The target was a RimJ/RimL family protein N-acetyltransferase from Bacteroidota: MRAYLLKTERLGLRNWLPSDELPFIEMCQDEAVMEHFPKTLSAEETIDLIHRLKTHFDTFGYTYFAVDVLESSEFIGFAGLKNQDWESDFTPCVDIGWRLKRAAWGKGYATEAAKACMKAAFSMFNLKEVLSFTTDTNIPSEHVMKKIGMKLIGTVQHPFILNDPRFKHCVVYKLENGN

The starting design was a 67-residue minibinder: SEELYEEMLEQLEEMAPGNPELFKIGKEILEEYLEENDVSDEELQEFFKQVLRMAQNAYIQSQAQKQ

The predicted pose of the binder on its target:
């Protein structure tokens, strides 16, 4: 069994491995997975993303983690916490995010992983609050935000997608540490 | 090896003095890894670096909240 930093009933969350490159490249080239993003990613852009997520872990002790199904050890995508420092009324902040491959949808995995990440955010890292951002077209992700107890607090025009009128408008959700 | 594991536990304990919850979490992660896998000392050291990085940043966050 692989080493996991966080575990749920069915899922293991871990830092990224070289073996994740091919399946993550395939995932980020899947138009259904990338439906709510301006474009799919090239192999080079995807490998760069993995490197940035590993660097984030080295700096903060958390990141968007690689996610396996425990029973099969199959990589199915990512879920986790990441610092966001772009310019807005809601940043800098720590956000929670996820992205799973198409074959893993419809099983409650995103909600299960996100709940574990939120628990770690409050119980392990003692963060005061966690935000989440998604384009207002991404209803499935918004449903997960609600299921894990987050509340809508506003909207923002995301500076990295201002050139795409389909996706520039994002909803912002938040959950505060109840301690 | 047993000696390596004991050194790892000492490092974990010293990182967050007076914070037994962080030590317990880190120890449980390491023990579960060792129980489920047959690992070399090199593999254990690599995983321990990750556990230590996670615990260090959690400790720093907890101290910032107490200030």
């Amino acid at each position: 069994m692989r080493a996991y930093l966080l575990k749920t009933e069915r899922l293991g969350l871990r830092n990224w491995l070289p073996s994740d490159e091919l399946p993550f490249i395939e995932m980020c080239q899947d138009e259904a997975v990338m439906e709510h993003f301006p474009k799919t990613l090239s192999a080079e852009e995807t490998i760069d993303l993995i490197h940035r997520l590993k660097t984030h872990f080295d700096t903060f002790g958390y990141t968007y983690f690689a996610v396996d199904v425990l029973e099969s050890s199959e990589f199915i995508g990512f879920a986790g916490l990441k610092n966001q420092d772009w310019e807005s009324d809601f940043t800098p902040c720590v956000d929670i995010g996820w992205r799973l491959k198409r074959a893993a949808w419809g099983k409650g995995y995103a909600t299960e992983a996100a709940k574990a990440c939120m628990k770690a955010a409050f119980s392990m890292f003692n963060l005061k609050e966690v935000l989440s951002f998604t384009t207002d077209t991404n209803i499935p992700s918004e449903h997960v935000m609600k299921k894990i107890g987050m509340k809508l607090i506003g909207t923002v025009q995301h500076p990295f997608i201002l050139n795409d009128p389909r996706f520039k408008h994002c909803v912002v959700y938040k959950l505060e540490n109840g301690n | 090896s047993e000696e390596l594991y004991e050194e790892m536990l000492e490092q974990l304990e010293e990182m967050a003095p007076g914070n037994p919850e962080l030590f317990k979490i880190g120890k449980e992660i390491l023990e579960e890894y060792l129980e489920e896998n047959d690992v070399s000392d090199e593999e254990l050291q690599e995983f321990f670096k990750q556990v230590l990085r996670m615990a260090q940043n959690a400790y720093i966050q907890s101290q910032a909240q107490k200030q």

The site combined the target's N-terminal residues M1 to K7, a helix and loop spanning F57 to G61, and a helix end and loop spanning M124 to K128. Binder helix 2 met the N-terminal stretch, while helix 3 reached across all three regions. All structures were predictions, and effects on binding were inferred from their computed interfaces rather than measured. Each round mutated the best design so far, called the parent sequence.

Round 1 introduced E36Q+A55M+Q61N. Binder E36 had formed a salt bridge with target K7, A55 had no steady contact, and Q61 grazed target F125 and L127. Predicted binding improved, and all three mutations were kept. Q36 hydrogen-bonded to K7, M55 packed against target M124, and N61 hydrogen-bonded to the F125 backbone. Added hydrophobic contact and backbone recognition may have outweighed the lost charge pair.

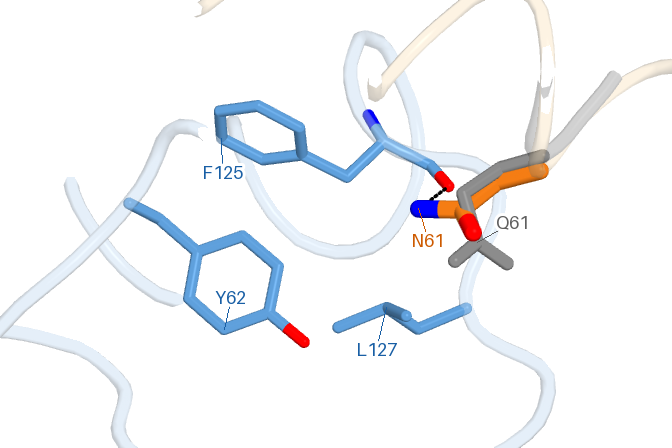
Q61N with target Y62, F125 and L127; close-ups show the old side chain in gray, the new one in orange and target residues in blue. Throughout, dashed lines are the polar contacts of just the one model drawn; a bond that most other predictions lack is treated as absent in the text.

Round 2 tested S62N, at a helix 3 serine resting against target N126. The variant was a better predicted binder and became the parent sequence. N62 hydrogen-bonded to the backbone of target M124, suggesting that the longer amide reached a partner serine could not. Binder L22 also settled against M124, while Q36 left target K7 for M1.

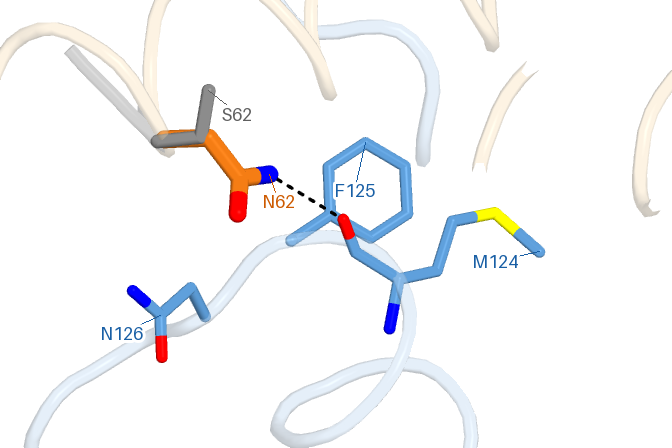
S62N with target M124, F125 and N126.

Round 3 combined Q50E+R53Q+N62K in helix 3. Q50 and R53 had both lain against target F57, R53 had also touched D58 and bonded to its backbone, and N62 had bonded to the M124 backbone. Predicted binding was reduced, and the set was dropped. E50 and Q53 preserved their contacts, but K62 only brushed target N126. Losing the M124 hydrogen bond may have mattered, as may the more negative charge near D58.

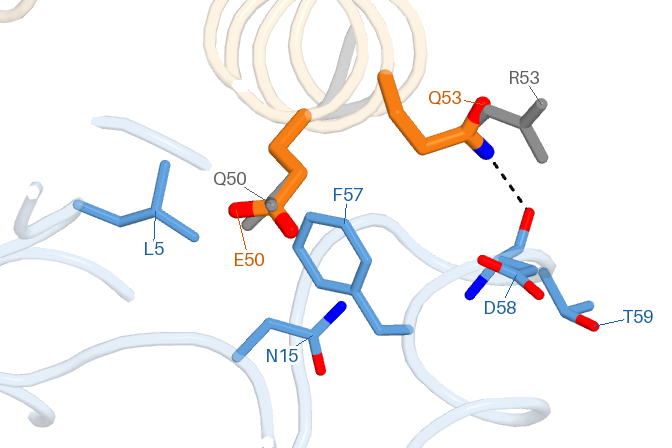
R53Q and Q50E with target L5, N15, F57, D58 and T59.

Round 4 tried I25F+Q50M+N62S. Binder I25, in helix 2, had skimmed target M124, Q50 had leaned on F57, and N62 had supplied its backbone hydrogen bond. By the model, this variant was far less likely to bind, and it was discarded. It had no reliable predicted placement on the target, so contacts could not explain the result. Serine did, however, undo the gain from round 2.

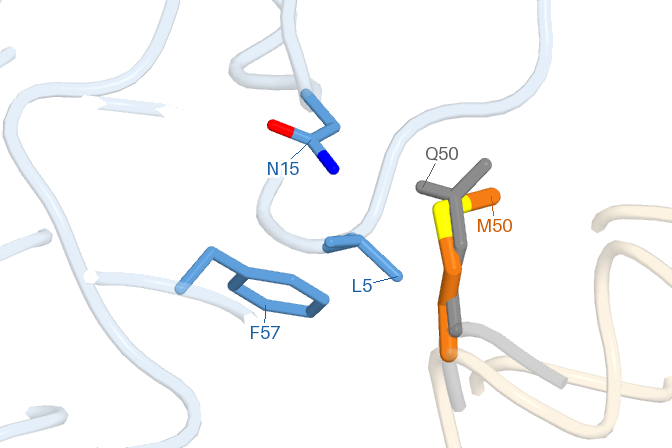
Q50M with target L5, N15 and F57.

Round 5 brought N37G+R53K+I60K. Of these binder residues, only R53 had steadily engaged the target, at F57 and D58. Predicted binding improved, and the trio was carried forward. K53 stayed against both residues without the backbone hydrogen bond, while G37 and K60 made no lasting contact. The contacts did not account for the gain, although lysine retained a positive charge beside acidic D58.

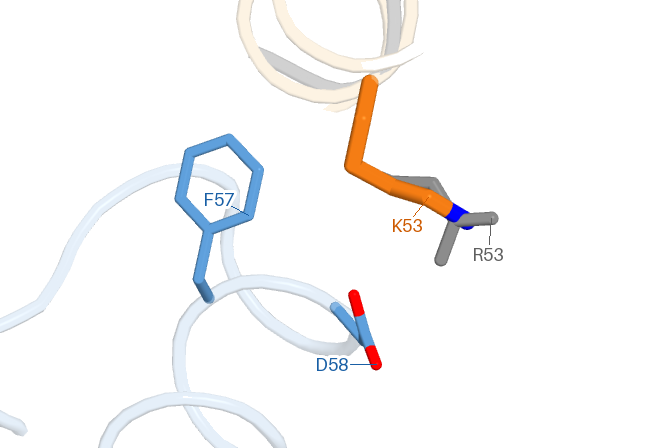
R53K with target F57 and D58.

Round 6 made A16L, at a binder loop position with no regular target contact. The result was a better predicted binder, and L16 was retained. The leucine also stayed off the target, but binder K53 now formed a salt bridge with target D58. Any benefit was probably indirect, perhaps through packing within the binder.

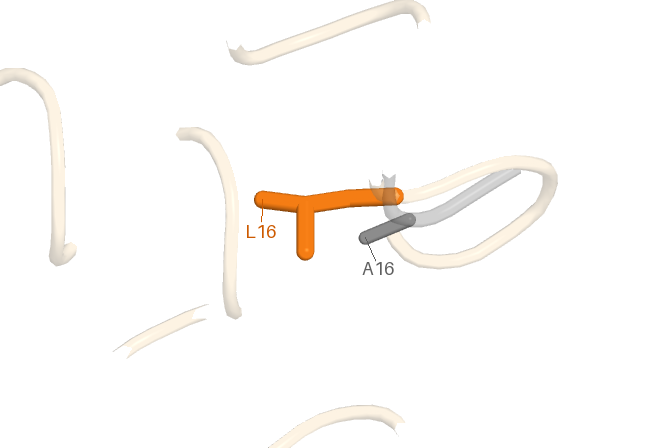
A16L, with no target residue close enough to draw.

Round 7 examined Q65R near the end of helix 3, where glutamine had packed against target N126 and K128. Predicted binding was essentially unchanged, so the parent sequence stood. R65 kept both contacts and added a hydrogen bond to N126. Such a bond may earn little if it must compete with water.

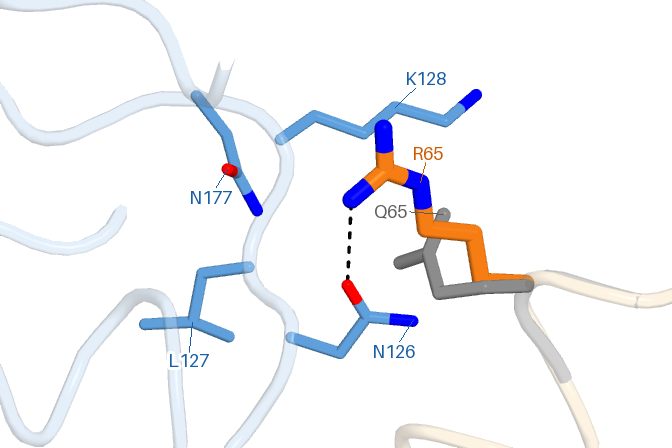
Q65R with target N126, L127, K128 and N177.

Round 8 applied L22I+A58R+Q65E. Binder L22 had touched target M124, A58 had sat against M124 and F125, and Q65 against N126 and K128. This was a much poorer predicted binder and was set aside. R58 bonded to the target S123 backbone and E65 to N126, but position 58 left F125, I22 lost M124, and binder N62 lost its backbone bond. A long, charged arginine may have been ill suited to the hydrophobic spot that alanine had occupied.

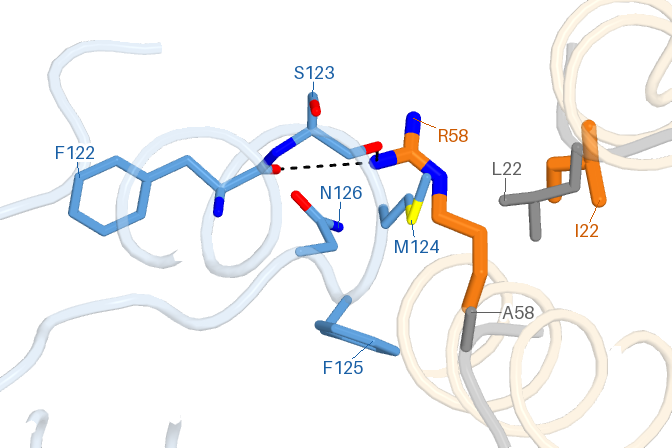
A58R and L22I with target F122, S123, M124, F125 and N126.

Round 9 introduced I29V+Q36V+M54I. In helix 2, I29 had lightly touched target Y4 and L5, and Q36 had met M1; in helix 3, M54 had spanned L5, F57, M124 and F125. Predicted binding fell sharply, and none was kept. V29 remained peripheral, V36 stayed on M1, and I54 retained methionine's partners while adding G61. However, binder L22 and M55 lost M124, and K53 lost its salt bridge. The stiffer, beta-branched side chains may have shifted how the helices sat.

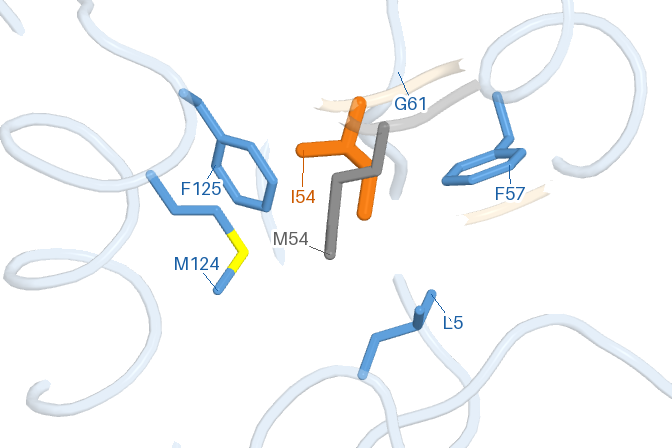
M54I with target L5, F57, G61, M124 and F125.

Round 10 combined D38G+L52Y+Q65R. Binder D38, in a loop, and L52, in helix 3, had lacked steady target contacts, while Q65 had lain against N126 and K128. The model judged this variant more likely to bind, making it the new parent sequence. R65 kept that packing and hydrogen-bonded to both the side chain and backbone of N126; G38 and Y52 stayed off the target. Since Q65R alone had been neutral, its companions probably contributed, perhaps by adjusting the binder's shape.

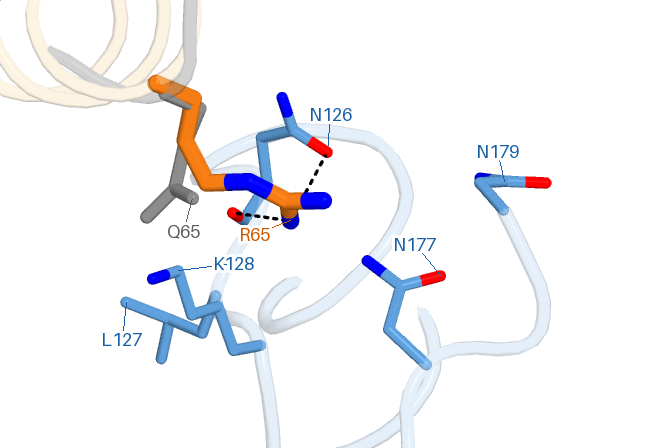
Q65R with target N126, L127, K128, N177 and N179.

Round 11 tested Q45K, at a helix 3 position that had not engaged the target. There was no appreciable change in predicted binding, and Q45 stayed. Lysine likewise found no partner, consistent with a position outside the interface.

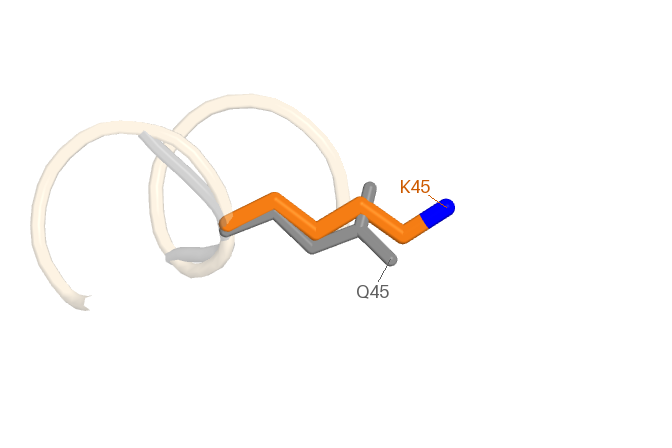
Q45K, with no target residue near enough to show.

Round 12 tried L22M+M55T+R65K. Binder L22 and M55 had both packed against target M124, and R65 had gripped N126 and touched K128. Predicted binding was greatly reduced, and the parent sequence was retained. M22 still reached M124, but T55 did not, binder A58 and N62 lost their hold on it, and K65 merely grazed N126. Threonine was probably too short, while lysine preserved arginine's charge without its broad hydrogen-bonding group.

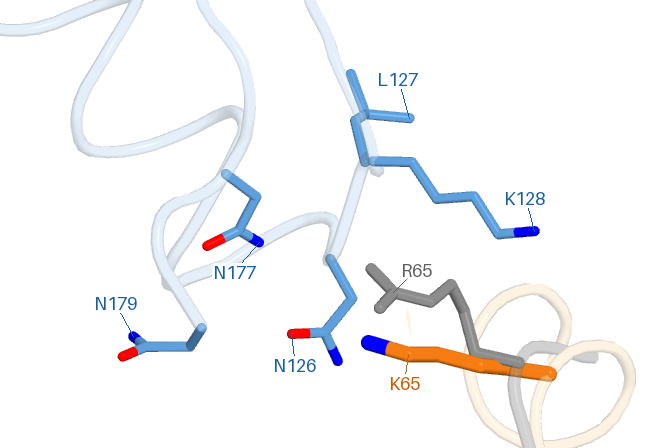
R65K with target N126, L127, K128, N177 and N179.

Round 13 made Y33W+M55A+A58V. Binder Y33 had covered target R2 and A3, M55 had touched M124, and A58 had met M124 and F125. The variant was far less likely to bind, by the model, and was abandoned. W33 kept only A3, V58 kept only F125, and A55 made no steady contact. Binder Q36 and N62 also lost backbone bonds to target R2 and M124. As in round 12, a loosened grip on M124 was a plausible cause, though no mutation was isolated.

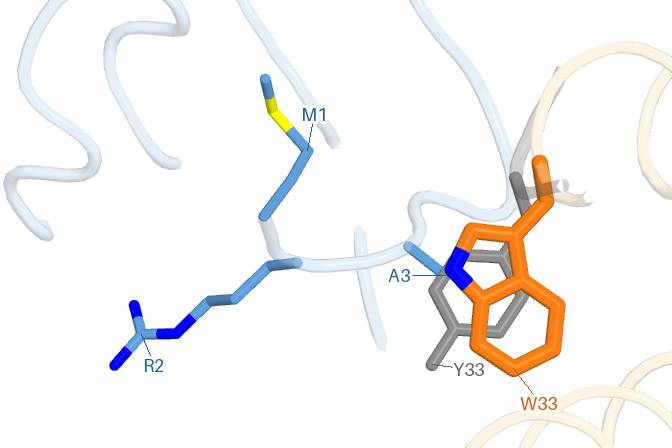
Y33W with target M1, R2 and A3.

Round 14 examined F23Y in helix 2, where phenylalanine had made no sustained target contact. Predicted binding stayed about the same, and the mutation was not adopted. Tyrosine also remained outside the interface, its added hydroxyl apparently tolerated.

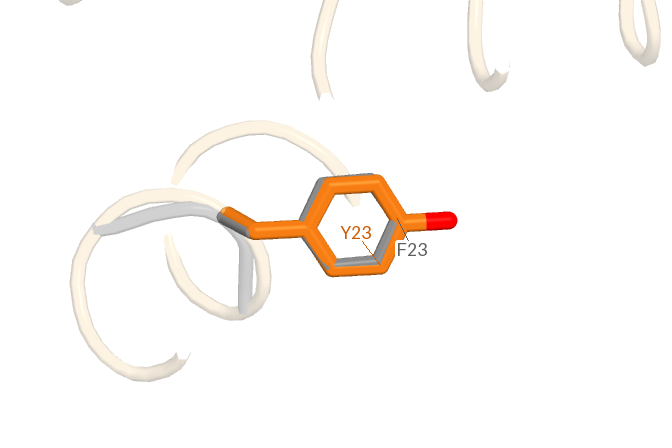
F23Y, with no target residue within drawing range.

Round 15 introduced F47V in helix 3, where the ring had lain across target A3, Y4 and L5. This gave a poorer predicted binder, so F47 remained. Valine reached only A3. Binder I25, I29 and Y33 gained contacts with target M124, L5 and M1, respectively, but these apparently could not replace the broad aromatic surface.

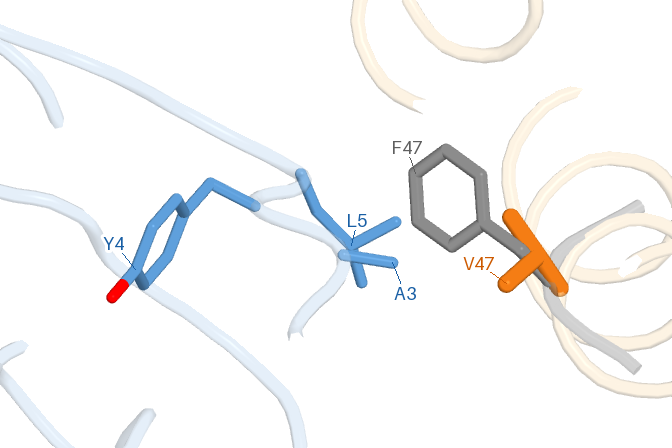
F47V with target A3, Y4 and L5.

The best design came from round 10 and carried A16L+E36Q+N37G+D38G+L52Y+R53K+A55M+I60K+Q61N+S62N+Q65R. It was a far better predicted binder than the starting design, with a confidently modelled interface: SEELYEEMLEQLEEMLPGNPELFKIGKEILEEYLEQGGVSDEELQEFFKQVYKMMQNAYKNNQARKQ

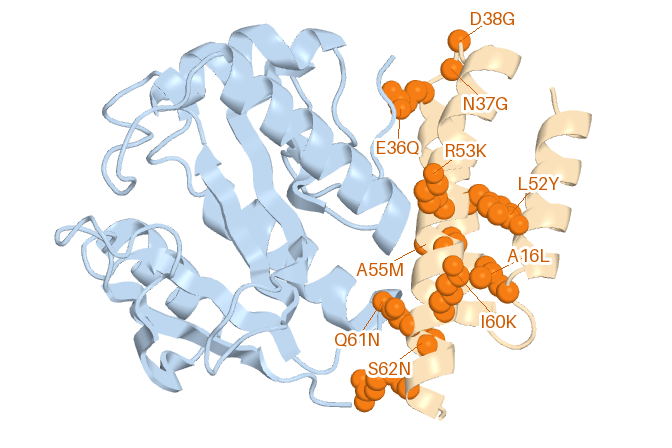
The final complex, with the target in pale blue, the binder in pale orange and side chains differing from the start as orange spheres.

For this target, the predictions favored a hydrophobic core with polar anchors around it. Binder F47 supplied a large ring over target A3 to L5, flanked by Y33 and Q36 along the N-terminus. Flexible M54 bridged target L5, F57 and M124, while binder L22, M55 and a small A58 surrounded M124. Binder Q50, K53 and N57 covered target F57 to G61, with K53 offering a positive charge to D58. At the other edge, the models favored an amide at binder position 62 for the M124 backbone and accommodated arginine at 65 against N126.

The predictions argued most directly against valine at binder position 47 and serine at 62. Shortening M55, enlarging A58, branching at 54 and placing lysine at 62 or 65 also accompanied reduced predicted binding, but only in combinations, so those cautions were less certain.